Researcher: A binder has to offset the cost of stripping water from a surface where charged and oily side chains lie close together. Here that surface belongs to a Bacteroidota protein containing a methylated-DNA-[protein]-cysteine S-methyltransferase DNA binding domain, and the binder is a nanobody.

The target sequence is: MSKKKTWREKLNEFKEKTHVITPEWEEKLGKGKILIPKALDIERLINNTEKGELLTNDIIREILAKEKKVKVTAAIPTGIYLKIIALAAEEERPIQKDNITPYWRVLKPDGSINIKYPGGAEIQMALLESEGHSIEHGQGKRPPKIISFENKLKTNF

The starting nanobody, numbered sequentially rather than by an antibody scheme, is: EVKLVESGGGLVQPGGSLRLSCAASGFTSSNFFFAWYRQTPGKQRDLVADILGSTLTLYGDSVKGRFTISRDNTKNTVYLQMNSLKPEDTAVYYCTAYNLWALDDDREPTSWGQGTQVTVSS

Modeller: The structures and changes in binding are all predicted, not measured. Each trial is compared with the reference, meaning the best design so far.

Researcher: How does the variant with W101M and L103M, in the binder's CDR3 loop, bind compared with the start?

Modeller: It is predicted to bind more weakly. Flexible methionines replace an aromatic ring and a branched side chain, but neither design can be placed reliably on the target, so contacts cannot explain the decline.

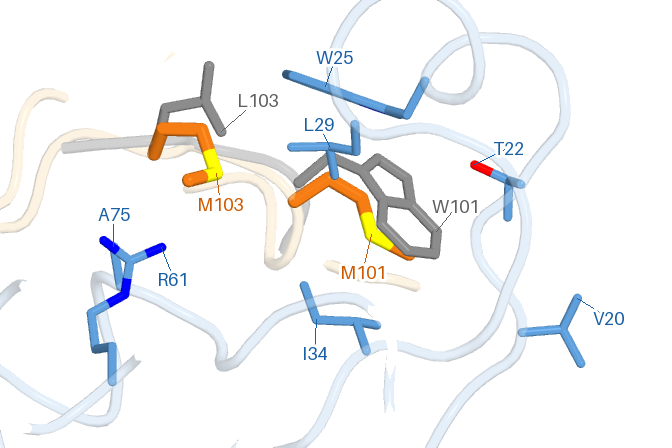
W101M and L103M are shown with old side chains gray, new ones orange, and target residues including Trp25, Leu29 and Ile34 blue. In every panel, a dashed line is a polar contact in that particular model; the text counts only contacts that most of the models share.

Researcher: After L56I and T57W in CDR2, does the binder bind more or less avidly?

Modeller: Apparently neither; predicted binding looks about the same. One substitution moves a branch point and the other adds a large ring, yet the binding geometry stays uncertain. The start remains the reference.

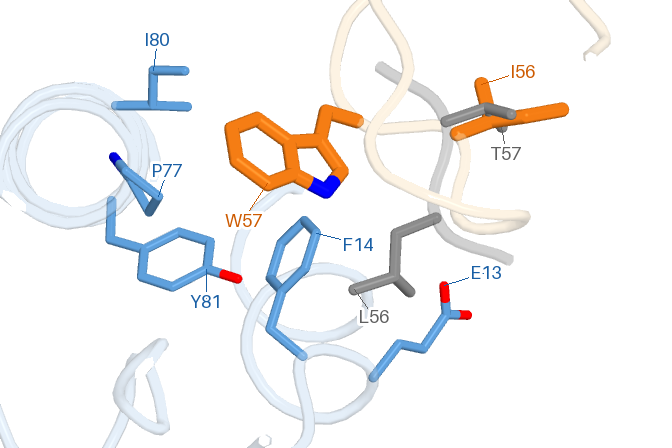
L56I and T57W are shown with target Phe14, Ile80 and Tyr81.

Researcher: Do D104G and D106W in CDR3 reduce affinity?

Modeller: Yes, computed affinity decreases. The loop gives up two negative charges and gains backbone freedom and a bulky ring. Without a dependable pose, the cause stays open.

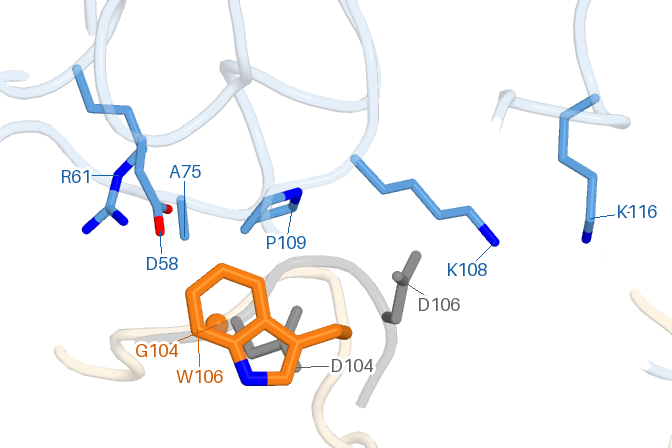
D104G and D106W are shown with target Arg61, Lys108 and Lys116.

Researcher: How does the variant with N31S in CDR1 and N99V in CDR3 compare?

Modeller: It is expected to bind much as the reference does. Binder Ser31 grazes target His19, and binder Val99 rests against target Trp25. The original asparagines have no trustworthy placement for comparison, and neither substitution is kept.

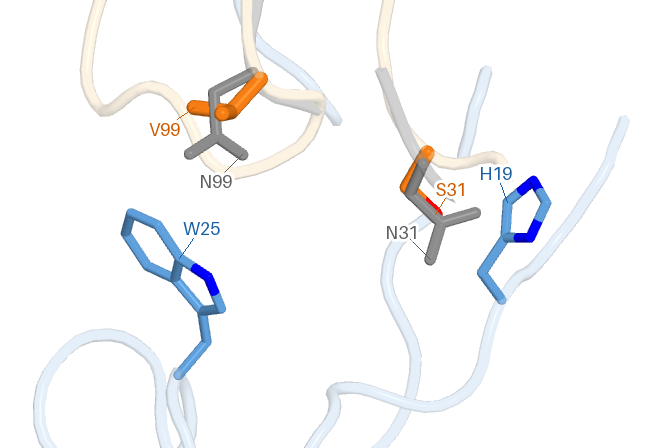
N31S and N99V are shown with target His19 and Trp25.

Researcher: After W101F and D106E in CDR3, is binding more or less avid?

Modeller: Far more avid, the prediction says. Where the pose was uncertain, binder Phe101 now nestles among target Ile21, Thr22, Trp25, Leu29 and Ile34, while binder Glu106 just reaches target Lys108 and Lys116. A phenyl ring may fit this largely nonpolar pocket better than the bigger indole, and glutamate carries its charge farther than aspartate. Their contributions cannot be separated, and both enter the new reference.

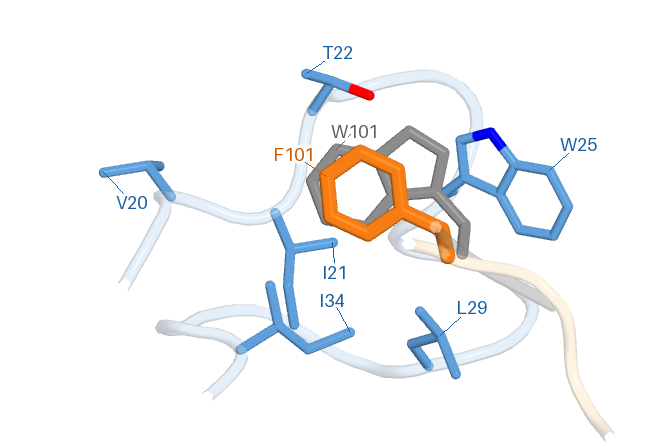
W101F is shown with target Ile21, Thr22, Trp25, Leu29 and Ile34.

Researcher: Do L58D in CDR2 and Y98V in CDR3 reduce affinity?

Modeller: Yes, predicted affinity falls sharply. In the reference, binder Leu58 lies against target Trp7 and Ile84, and binder Tyr98 against target Ile76, all helical residues. The variant has no reliable placement. Putting a charge beside oily groups and shrinking an aromatic side chain could each contribute.

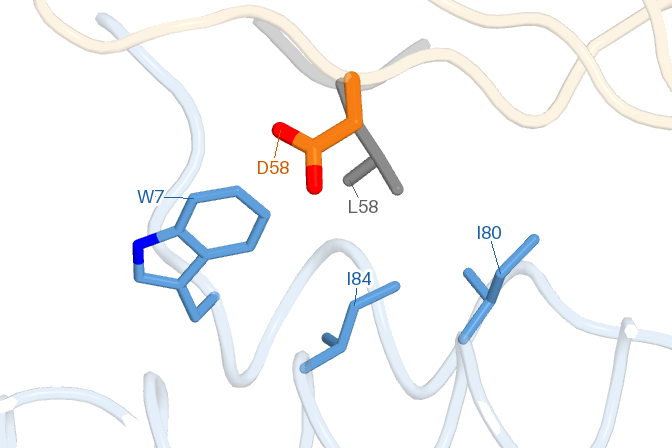
L58D is shown with target Trp7, Ile80 and Ile84, with the variant laid onto the earlier design's pose.

Researcher: How does the variant with L56I in CDR2 and A102S in CDR3 bind?

Modeller: Far more weakly than the reference, as modelled. Binder Leu56 touches target Phe14 and Tyr81, whereas isoleucine keeps only Phe14. Binder Ala102 sits against target Ile76, whereas the more polar serine merely brushes target Trp25 and Ala75. Binder Asn31 also loses its hydrogen bond to target His19, and binder Asp105 its packing against target Gly79, suggesting a wider disturbance.

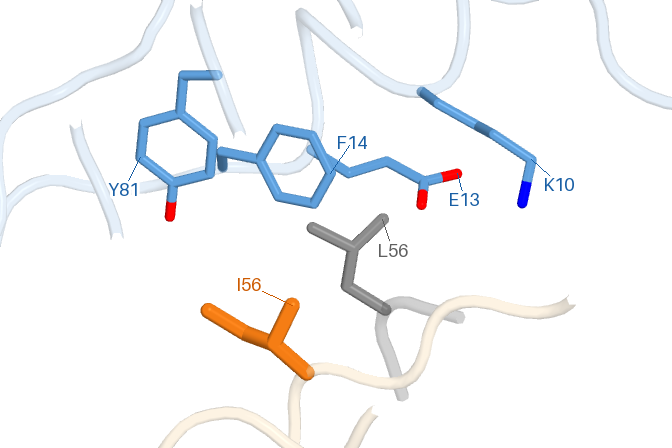
L56I is shown with target Lys10, Glu13, Phe14 and Tyr81.

Researcher: After Y98F and L100S in CDR3, does it bind more or less avidly?

Modeller: Much less avidly, by prediction. In the reference, binder Tyr98 meets target Ile76, and binder Leu100 covers the target's strand residues His19, Ile34 and Ile36. The variant's pose is unresolved. Losing leucine's nonpolar bulk is a plausible cause, though tyrosine's missing hydroxyl may matter too.

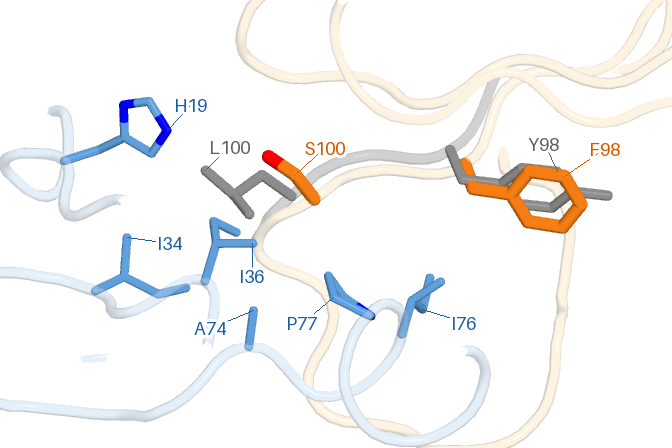
Y98F and L100S are shown with target His19, Ile34, Ile36 and Ile76.

Researcher: Do T55D in CDR2 and N99S in CDR3 reduce affinity?

Modeller: No, computed affinity increases. Binder Thr55 has no persistent contact, while Asp55 skims target Glu13. Binder Asn99 leans on target Trp25, while the smaller Ser99 only grazes target Trp25 and Ile76. These light contacts, one between like charges, do not explain the gain. Both substitutions carry forward into the new reference.

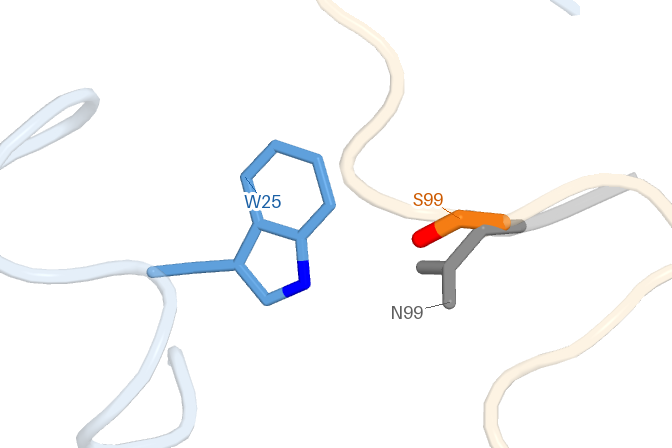
N99S is shown with target Trp25.

Researcher: How does the variant with D105M and R107F in CDR3 compare?

Modeller: It is predicted to bind far more weakly. Binder Asp105 hydrogen-bonds to target Asn57 and lies against Gly79; methionine loses that bond and makes only glancing contacts. Binder position 107 shifts from target Ile76 to Gly79. Packing also disappears between binder Leu56, Ala102 and Leu103 and target Tyr81, Ile76 and Trp25, respectively. Extra hydrophobic surface apparently cannot replace the loop's particular fit.

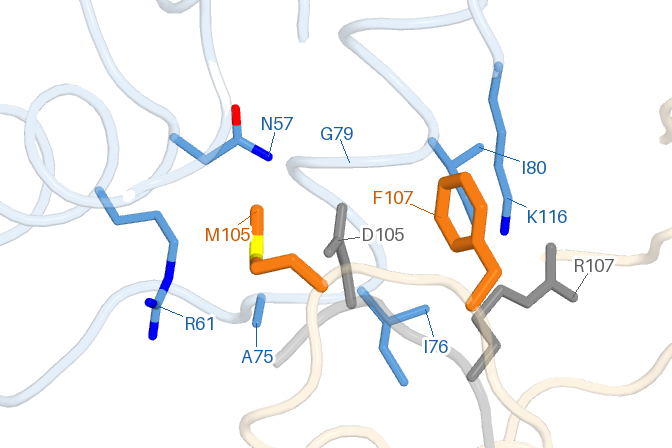
D105M and R107F are shown with target Asn57, Ile76 and Gly79.

Researcher: After L56I with R107P, is binding more or less avid?

Modeller: Less avid, as modelled. Binder Ile56 retains target Phe14 and Tyr81 this time, and binder Pro107 retains target Ile76. Elsewhere, binder Phe33 moves from target Ile36 to Ile76, and binder Leu58 gains target Trp7. However, binder Thr57 loses its backbone hydrogen bond to target Lys10, and binder Ala102 leaves target Ile76. Both new residues restrict the backbone, which might shift the loops.

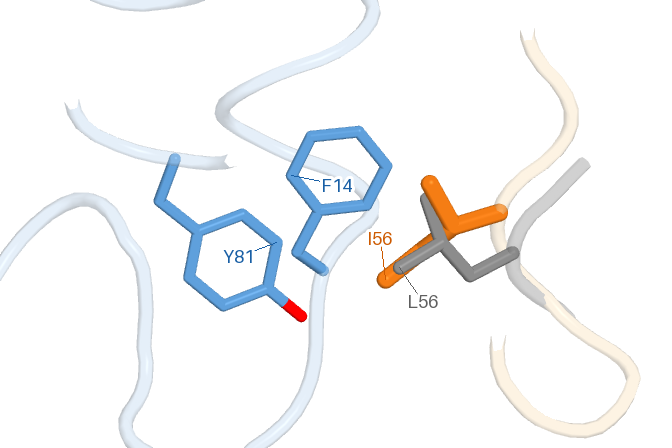
L56I is shown with target Phe14 and Tyr81.

Researcher: Do N31G in CDR1 and L58I in CDR2 reduce affinity?

Modeller: Yes, affinity is expected to decrease. Glycine gives up binder Asn31's hydrogen bond to target His19. Binder Leu58 contacts target Lys10 and Ile84, but isoleucine reaches only Ile84. Either loss could matter: lysine's hydrocarbon stem is a packing surface, and leucine and its isomer present different shapes to it.

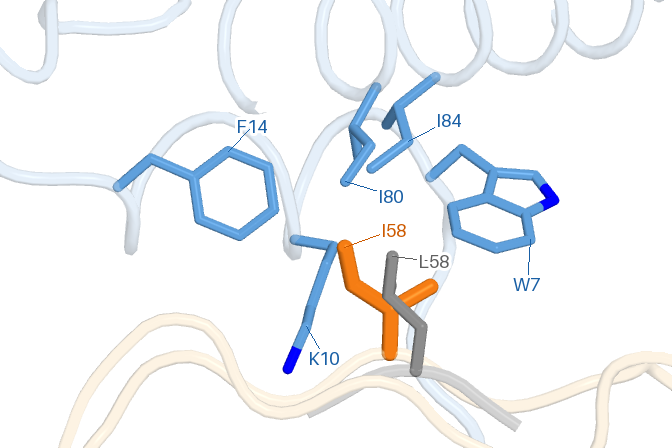
L58I is shown with target Trp7, Lys10 and Ile84.

Researcher: How does the variant with L58D and E106D bind?

Modeller: More weakly than the reference, by prediction. Binder Asp58 trades packing against target Lys10 and Ile84 for a salt bridge to target Lys83, while shortening binder Glu106 removes its bridge to target Lys108. Binder Phe33, Leu56 and Ser99 find new packing, but Phe33 leaves target Ile36, and binder Thr57 and Asp105 lose their hydrogen bonds. The new ion pair may not repay those losses and the cost of shedding water.

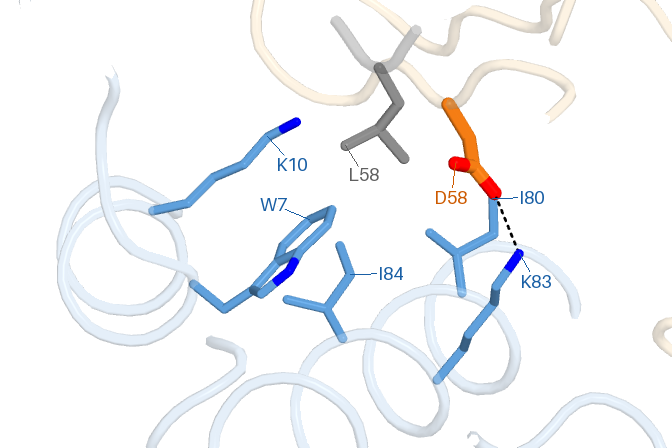
L58D is shown with target Lys10, Lys83 and Ile84.

Researcher: After L58D with A102S, does it bind more or less avidly?

Modeller: Far less avidly, as computed. Binder Asp58 again pairs with target Lys83, and Ser102 loosens the binder's contact with target Ile76. Binder Thr57 loses its hydrogen bond, and binder Leu103 leaves target Trp25 and Lys28. New contacts from binder Phe33, Glu106 and Arg107 do not compensate. Both trials containing A102S show large declines, suggesting that a hydroxyl suits this spot poorly, although that substitution never appears alone.

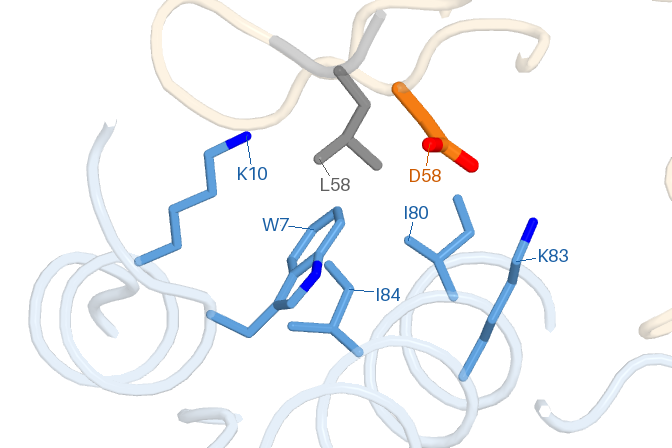
L58D is shown with target Trp7, Lys10, Ile80, Lys83 and Ile84.

Researcher: Do T57L in CDR2 and E106D in CDR3 reduce affinity?

Modeller: No, predicted affinity seems steady. Binder Leu57 keeps the hydrogen bond to target Lys10, which uses the binder's backbone and so need not depend on threonine. Binder Asp106 loses the salt bridge to target Lys108, implying that the bridge contributes little unless leucine offsets its loss. The reference stays as it is.

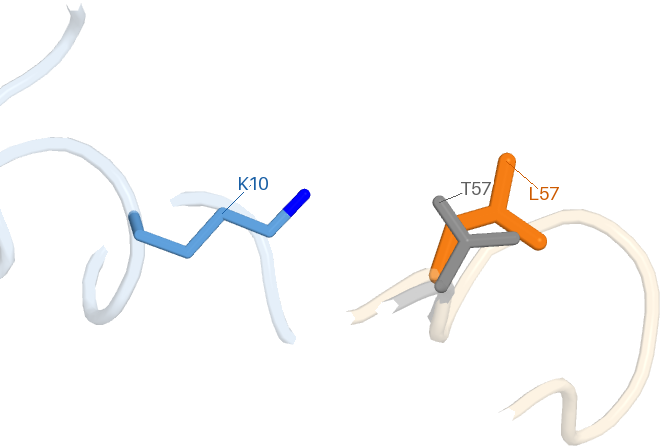
T57L is shown with target Lys10.

Researcher: How does the variant with F101L and D105S in CDR3 compare?

Modeller: It is expected to bind far more weakly. Binder Phe101 occupies the pocket around target Trp25 in the reference, and binder Asp105 bonds to target Asn57, but the variant cannot be positioned with confidence. Leucine may underfill the pocket, serine may fall short of the polar partner, or both.

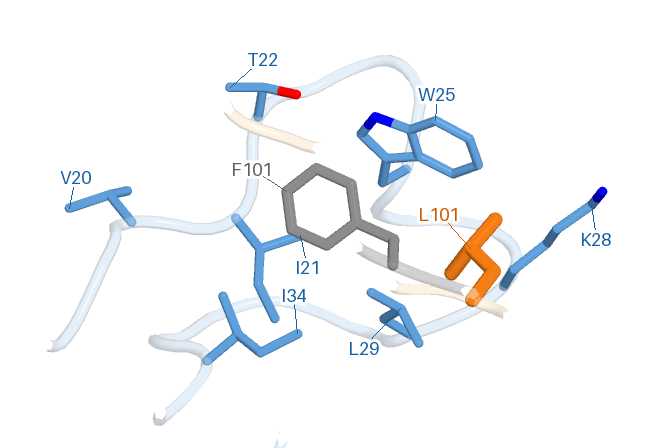
F101L is shown with target Ile21, Trp25, Leu29 and Ile34.

Researcher: After F101V and D104Y in CDR3, is binding more or less avid?

Modeller: Much less avid, the prediction says. Small, branched valine replaces the binder's pocket-filling ring, and bulky tyrosine replaces binder Asp104, which only skirts target Ala75 and Ile76. No dependable pose emerges, so a half-empty pocket and crowding by tyrosine remain possible explanations.

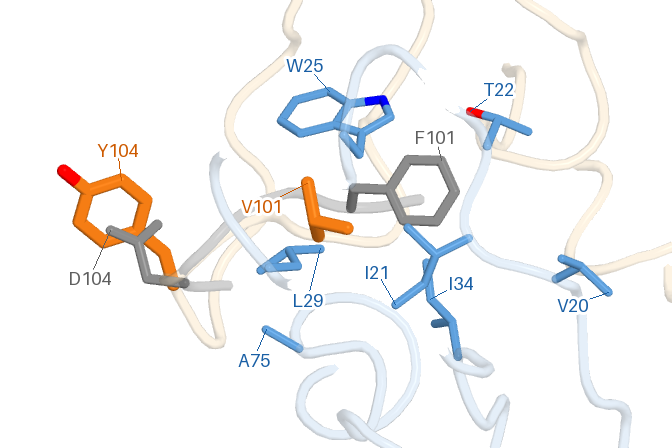
F101V and D104Y are shown with target Ile21, Trp25, Ile34 and Ala75.

Researcher: Which design is best overall?

Modeller: The one carrying T55D, N99S, W101F and D106E. It is predicted to bind far more tightly than the start, with moderate confidence in its interface.

Its sequence is: EVKLVESGGGLVQPGGSLRLSCAASGFTSSNFFFAWYRQTPGKQRDLVADILGSDLTLYGDSVKGRFTISRDNTKNTVYLQMNSLKPEDTAVYYCTAYSLFALDDEREPTSWGQGTQVTVSS

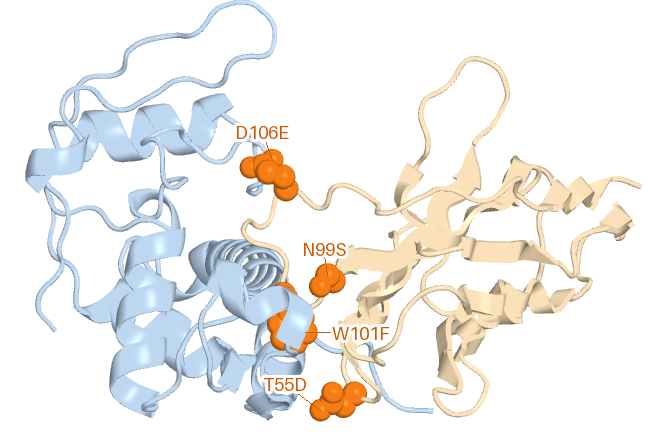
The whole final complex is shown with the target pale blue, the binder pale orange, and the side chains changed by T55D, N99S, W101F and D106E as orange spheres.

Researcher: What does this target want from a binder?

Modeller: The predictions favor closely fitted nonpolar side chains backed by hydrogen bonds, though paired substitutions make each position's preference an inference. In the binder's CDR3, that means phenylalanine at 101 in the pocket around target Trp25, leucines at 100 and 103 on either side, and Tyr98, small Ala102 and Arg107 against target Ile76. In CDR2, they favor leucine at 56 against target Phe14 and Tyr81, and at 58 against target Lys10 and Ile84.

The favored hydrogen bonds join binder Asn31 to target His19, binder Asp105 to target Asn57, and the binder's backbone at 57 to target Lys10. The side chain at 57 appears more forgiving, as does the length of the acid at 106. Binder Asp55 and Ser99 are favored together for unclear reasons.

The predictions argue against smaller aliphatic residues at binder position 101, serine at 100 or 102, isoleucine at 56 or 58, and hydrophobic replacements at 105 and 107. They also disfavor aspartate at 58, even when it gains a salt bridge.